Side-chain swaps in a nanobody against a HEAT repeat protein

The target, a HEAT repeat domain-containing protein from Sulfolobaceae: MEMDKEKVLNILRNSSNLPLDLIRRLLSDKDKDIKHEAWNYVISNVRDKDFLLELLSFHDTGTRYRAWNSVPEFVERGILTLEEVIKRKEHFLEMLKDSNKVVRALSWYVTLKPLLEMNVVSLGEVLSYSPFLCELINSEFHEVVEGVMQEFKITCKFI

The starting nanobody (VHH): QVQLVESGGGLVQAGGSLRLSCAASGSISDFNSMGWYRQAPGKQRELVATILNRGGADYADSVKGRFTISRDNAKNTVYLQMNSLKPEDTAVYYCRHRDFYDGDVLDYWGQGTQVTVSS

The target site was mostly helical. It included a largely basic patch (Lys32, Lys35, His36, Arg66), a hydrophobic stretch (Val102, Val103, Leu106, Tyr109, Val110) and an acidic stretch (Glu140, Glu143, Glu146, Glu151). All structures and binding effects described here were computed, not measured. Numbering is sequential along each chain rather than by an antibody scheme. Every swap was made in the binder, on the best design so far, called the working design.

1. Threonine 50 to glutamate and asparagine 53 to aspartate, both in CDR2, gave a variant expected to be a much stronger binder. The starting nanobody could not be placed reliably on the target, whereas this one could. Neither new carboxylate made a lasting contact, so the contacts did not explain the gain. Both swaps entered the working design.

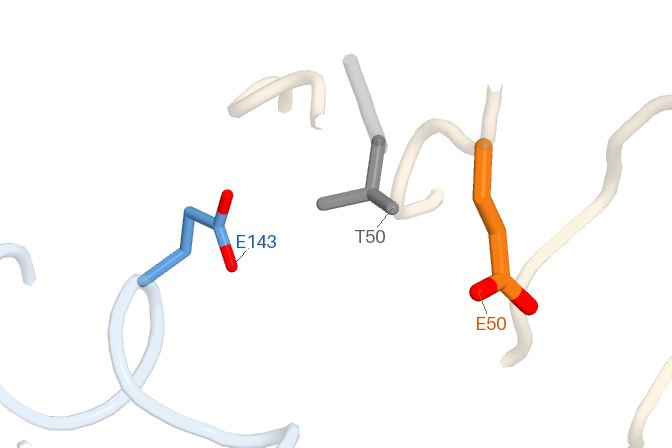
Threonine 50 to glutamate with target Glu143, showing the old side chain in gray, the new in orange and the target in blue. These views use one predicted model apiece and draw its polar contacts as dashes; the description keeps to bonds found in a majority of the models.

2. With aspartate 58 to glutamate in CDR2 and aspartate 102 to glutamine in CDR3, a much weaker binder was expected, and the pair was dropped. No reliable pose remained. Binder Asp102 had formed a salt bridge with target Lys35 and a hydrogen bond to His36. Removing its charge beside this basic patch may have been costly, although the swap at 58 could also have contributed.

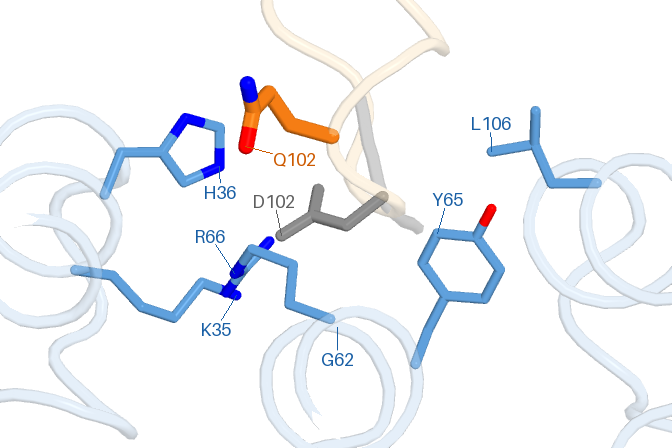
Aspartate 102 to glutamine, with target Lys35, His36, Gly62 and Arg66.

3. Glycine 56 to phenylalanine in CDR2, with aspartate 102 to tyrosine, was expected to make a far weaker binder and was not kept. The placement again became uncertain. Position 102 lost its charge, while a bulky ring replaced a glycine that had only grazed target Glu143. Either change could have been responsible.

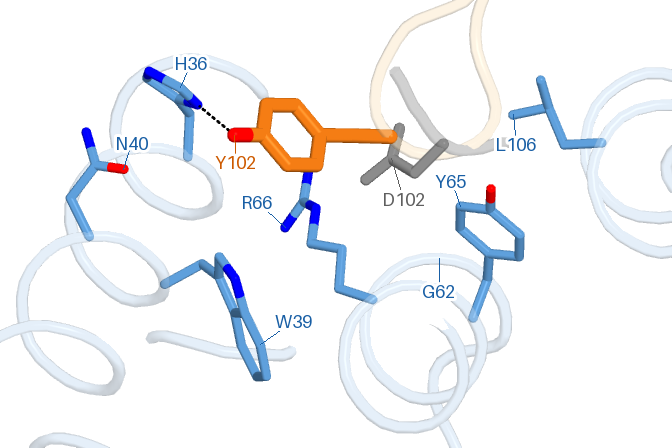
Aspartate 102 to tyrosine, with target His36, Trp39, Tyr65 and Arg66.

4. The variant with phenylalanine 31 to histidine in CDR1 and glycine 103 to phenylalanine in CDR3 was expected to be a stronger binder, and became the working design. The pose shifted. His31 kept contact with target Tyr109 and Val110 but gave up Leu106, Phe141 and Val144. Glycine 103 had offered a backbone hydrogen bond to target Asn100, whereas the new ring lay against Gly62, Tyr65 and Arg66. Binder Ser33 also gained a hydrogen bond to target Glu143. The added aromatic packing plausibly helped, but neither swap was tested alone.

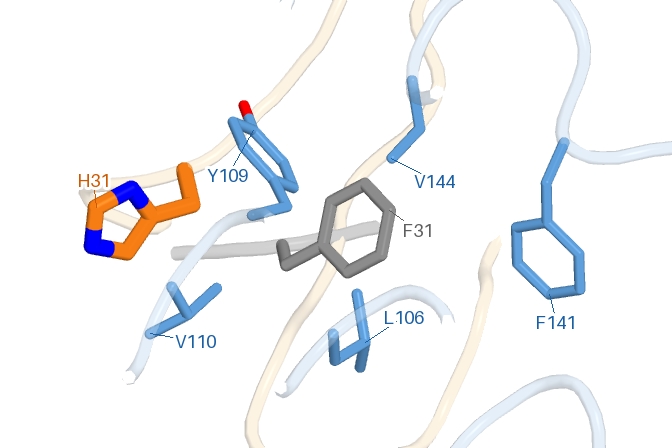
Phenylalanine 31 to histidine, with target Leu106, Tyr109, Val110, Phe141 and Val144.

5. Histidine 31 to tyrosine and aspartate 53 to glycine yielded what was expected to be a much weaker binder, so neither stayed. Tyr31 touched the same target residues as histidine had. Asp53 had by now been hydrogen-bonded to target Tyr109, and glycine lost that link. Binder Asn32 and Arg54 also lost hydrogen bonds to Tyr109, suggesting a loosened hold around this tyrosine.

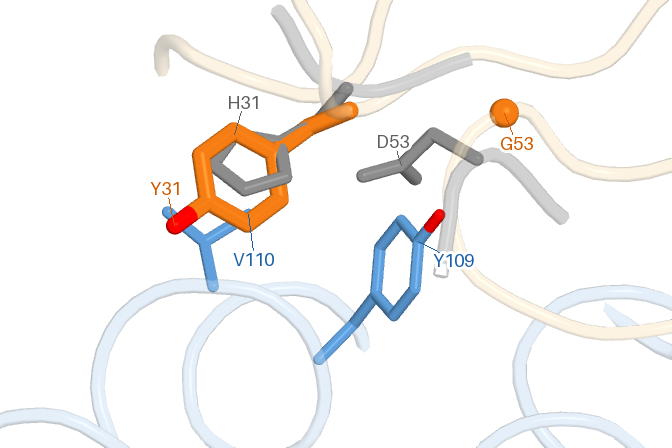
Histidine 31 to tyrosine and aspartate 53 to glycine, with target Tyr109 and Val110.

6. Arginine 54 to leucine and glycine 56 to glutamine, both in CDR2, were together expected to give a far weaker binder and were discarded. Arg54 had formed a salt bridge with target Glu151 and a hydrogen bond to the Tyr109 backbone. Leucine still touched Tyr109 and bonded to it through its own backbone, but could not pair with an acid. A new hydrogen bond from Gln56 to Tyr109 apparently did not compensate.

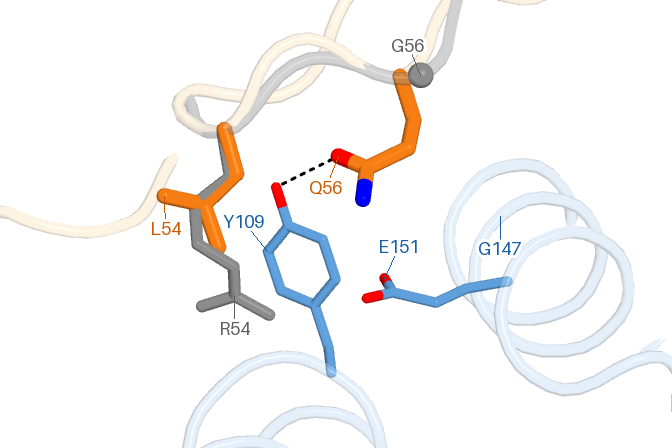
Arginine 54 to leucine and glycine 56 to glutamine, with target Tyr109, Gly147 and Glu151 and the old binder overlaid on the new pose.

7. Serine 33 to leucine in CDR1 came with glycine 55 to aspartate in CDR2. A much weaker binder was expected, and the working design stood. The variant had no dependable placement. Leucine lacked the hydroxyl that had bonded to target Glu143, and aspartate added charge near the acidic stretch, where glycine had brushed Gly147. Both were plausible liabilities.

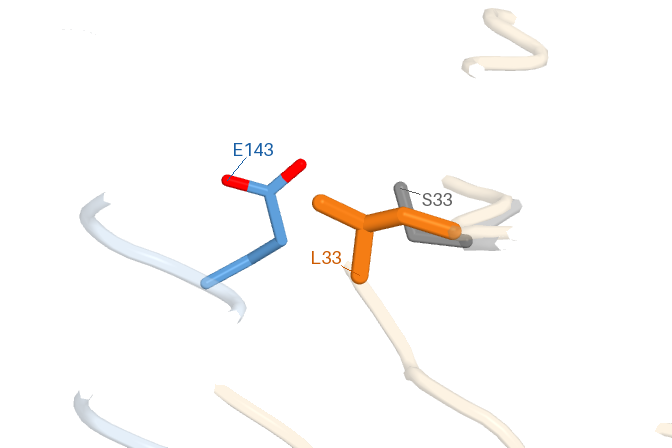
Serine 33 to leucine with target Glu143, the variant overlaid on the earlier pose.

8. Alanine 57 to threonine, alone in CDR2, was expected to make a stronger binder and was carried forward. Both residues made the same backbone hydrogen bond to target Gln150. Nearby, binder Arg54 gained a backbone hydrogen bond to target Tyr109 as binder Asn32 lost one. The branched threonine may have adjusted the loop, since its own contacts did not explain the gain.

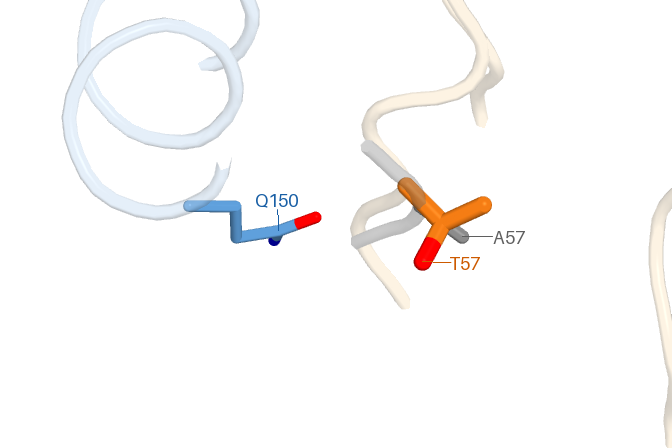
Alanine 57 to threonine, with target Gln150.

9. Histidine 31 to valine plus aspartate 102 to glutamate was expected to produce a much weaker binder, and was set aside. Position 31 traded target Val110 for Tyr109. Glu102 kept the salt bridge that aspartate now made with target Arg66, but its packing moved to Tyr65, and binder Arg54 lost its backbone bond to Tyr109. Preserving the charge was not enough in this pair.

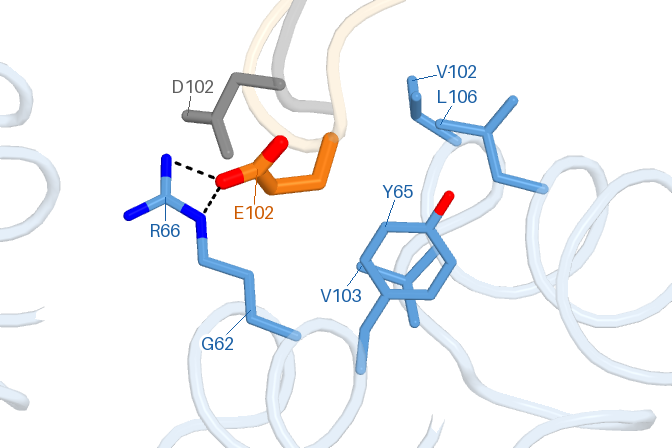
Aspartate 102 to glutamate, with target Tyr65, Arg66 and Leu106 and the old binder overlaid on the new pose.

10. After tyrosine 101 to threonine in CDR3, the variant was expected to be about as strong a binder as before. The ring had rested on target His36, and threonine made no lasting contact. That packing therefore seemed dispensable, though the working design kept its tyrosine.

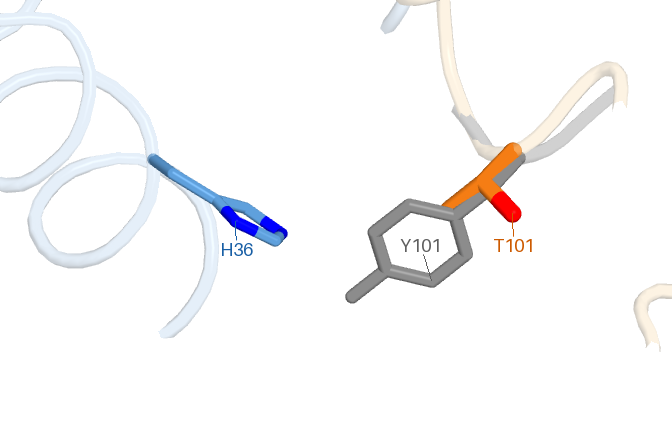
Tyrosine 101 to threonine, with target His36.

11. Arginine 98 to serine and phenylalanine 103 to leucine, both in CDR3, left a variant expected to be a far weaker binder, which was not adopted. Arg98 had formed a salt bridge with target Glu143 and a hydrogen bond to the Glu140 backbone, and serine made neither. Leu103 exchanged target Arg66 for Val103. Binder Arg96 picked up a salt bridge to Glu143, but this apparently fell short of replacing what was lost.

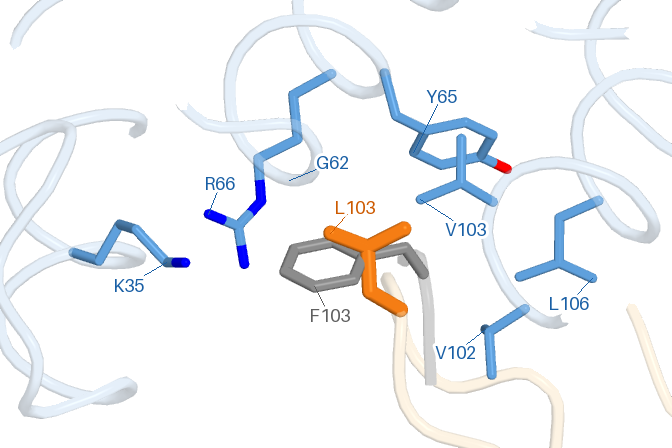
Phenylalanine 103 to leucine, with target Gly62, Tyr65, Arg66 and Val103.

12. Aspartate 104 to asparagine in CDR3 was expected to make neither a stronger nor a weaker binder, and the aspartate stayed. It had only skimmed target Lys32, Val102 and Leu106, and asparagine still skimmed the latter two. A charge on this fringe seemed to matter little.

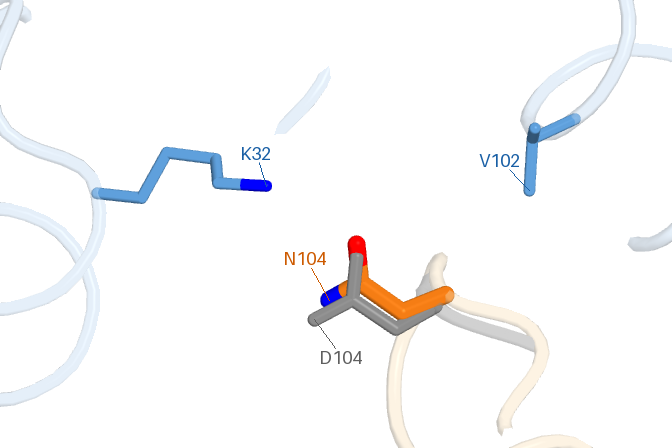
Aspartate 104 to asparagine, with target Lys32 and Val102.

13. For leucine 52 to methionine with arginine 54 to tyrosine, both in CDR2, the expectation was a much weaker binder, and the pair was rejected. The pose became unreliable. Leu52 had fitted against target Tyr109 and Glu143, while Arg54 had linked Tyr109 and Glu151. As in variant 6, losing the arginine was a likely cause, though never isolated.

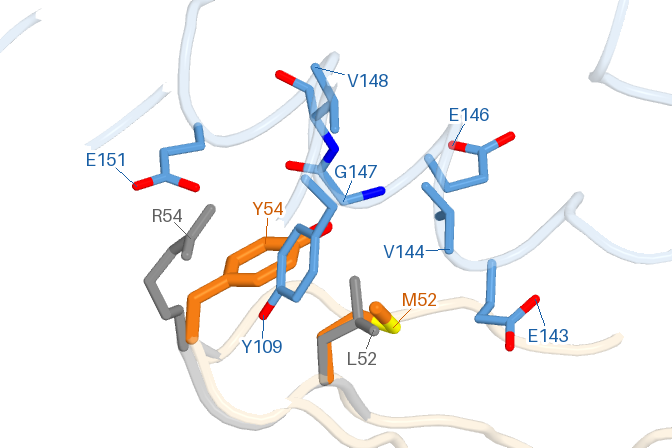
Leucine 52 to methionine and arginine 54 to tyrosine, with target Tyr109, Glu143 and Glu151, the variant overlaid on the earlier pose.

14. Serine 33 to threonine and aspartate 53 to serine were expected to give a far weaker binder and went no further. The variant could not be positioned with confidence. The original residues had hydrogen-bonded to target Glu143 and Tyr109, respectively. Both replacements could form hydrogen bonds, so shape or reach may have been the problem.

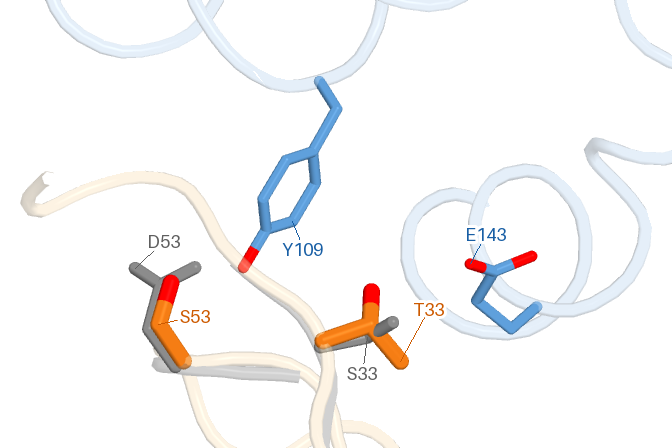
Serine 33 to threonine and aspartate 53 to serine, with target Tyr109 and Glu143, the variant overlaid on the earlier pose.

15. Glycine 56 to aspartate was expected to make a weaker binder, so glycine remained. It had lightly touched target Gly147 and Gln150. Aspartate pressed against Gly147 and brought its charge close to Glu151, which lost its packing with binder Arg54. Repulsion or crowding probably outweighed a new salt bridge from binder Asp104 to target Lys32.

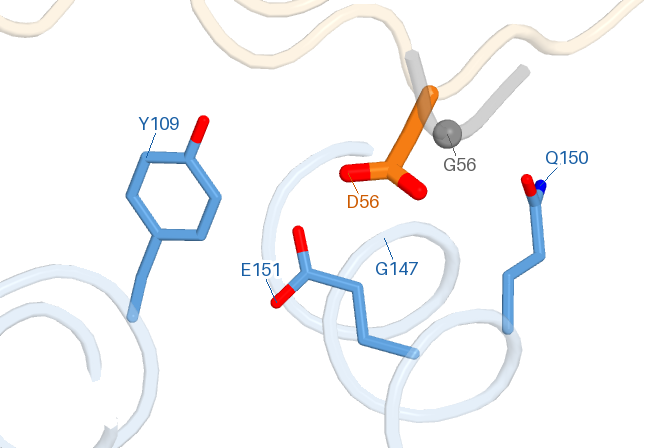
Glycine 56 to aspartate, with target Tyr109, Gly147, Gln150 and Glu151.

16. Serine 33 to threonine on its own was expected to yield a much weaker binder and was not retained. The hydrogen bond to target Glu143 vanished, as did the salt bridge between binder Arg54 and target Glu151. One extra methyl group seemed enough to disturb the fit. This swap could thus account for much of the loss in variant 14.

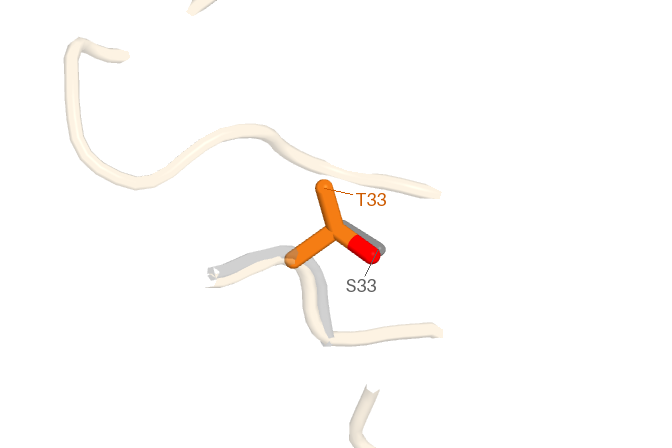
Serine 33 to threonine, with the old binder overlaid on the new pose and no target residue near enough to draw.

17. Aspartate 58 to glutamate, with phenylalanine 100 to leucine in CDR3, was expected to be a weaker binder and was dropped. Glu58 kept the hydrogen bond to target His142 and moved away from the like charge of Glu146. Leu100 retained target Leu106, Tyr109 and Val144 but lost Val110. Poorer filling of this hydrophobic surface may have contributed, though the swaps were not separated.

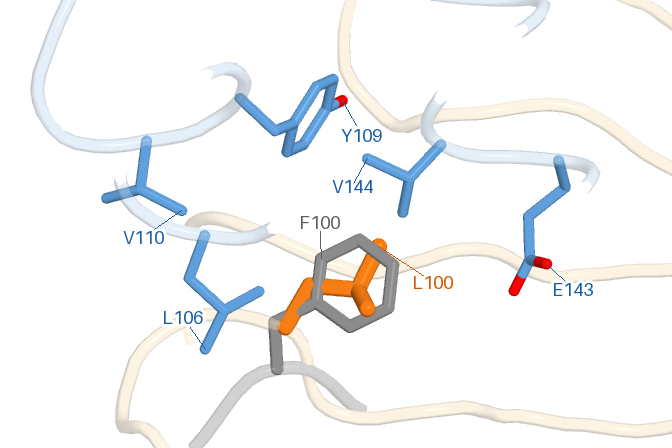
Phenylalanine 100 to leucine, with target Leu106, Tyr109, Val110 and Val144.

Variant 8 was the best overall, with a confidently modelled interface, and was expected to be a much stronger binder than the start. It carried five swaps, giving His31, Glu50, Asp53, Thr57 and Phe103.

Its sequence: QVQLVESGGGLVQAGGSLRLSCAASGSISDHNSMGWYRQAPGKQRELVAEILDRGGTDYADSVKGRFTISRDNAKNTVYLQMNSLKPEDTAVYYCRHRDFYDFDVLDYWGQGTQVTVSS

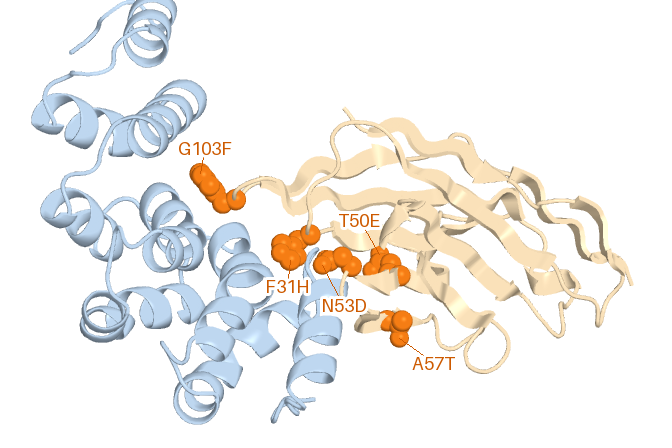
The final complex, with the target pale blue, the binder pale orange and side chains that differ from the start as orange spheres.

The predictions favored a binder that held target Tyr109 through CDR2, using Leu52 for packing and Asp53 and Arg54 for hydrogen bonds. Opposite the acidic stretch they favored binder Arg54 at Glu151, Arg98 at Glu143 and a small hydroxyl, Ser33, also at Glu143. In CDR3 they favored Phe100 on the hydrophobic stretch, Phe103 against target Tyr65 and Arg66, and a short acid, Asp102, paired with Arg66. Most of these preferences rested on paired swaps.

Single swaps gave firmer predictions: threonine over alanine at binder position 57, and latitude at 101 and 104. The changes to avoid were branching at 33 and an acid at 56, beside target Glu151. Paired swaps also argued against bulk at 56 and against removing the charges at 53, 54, 98 and 102.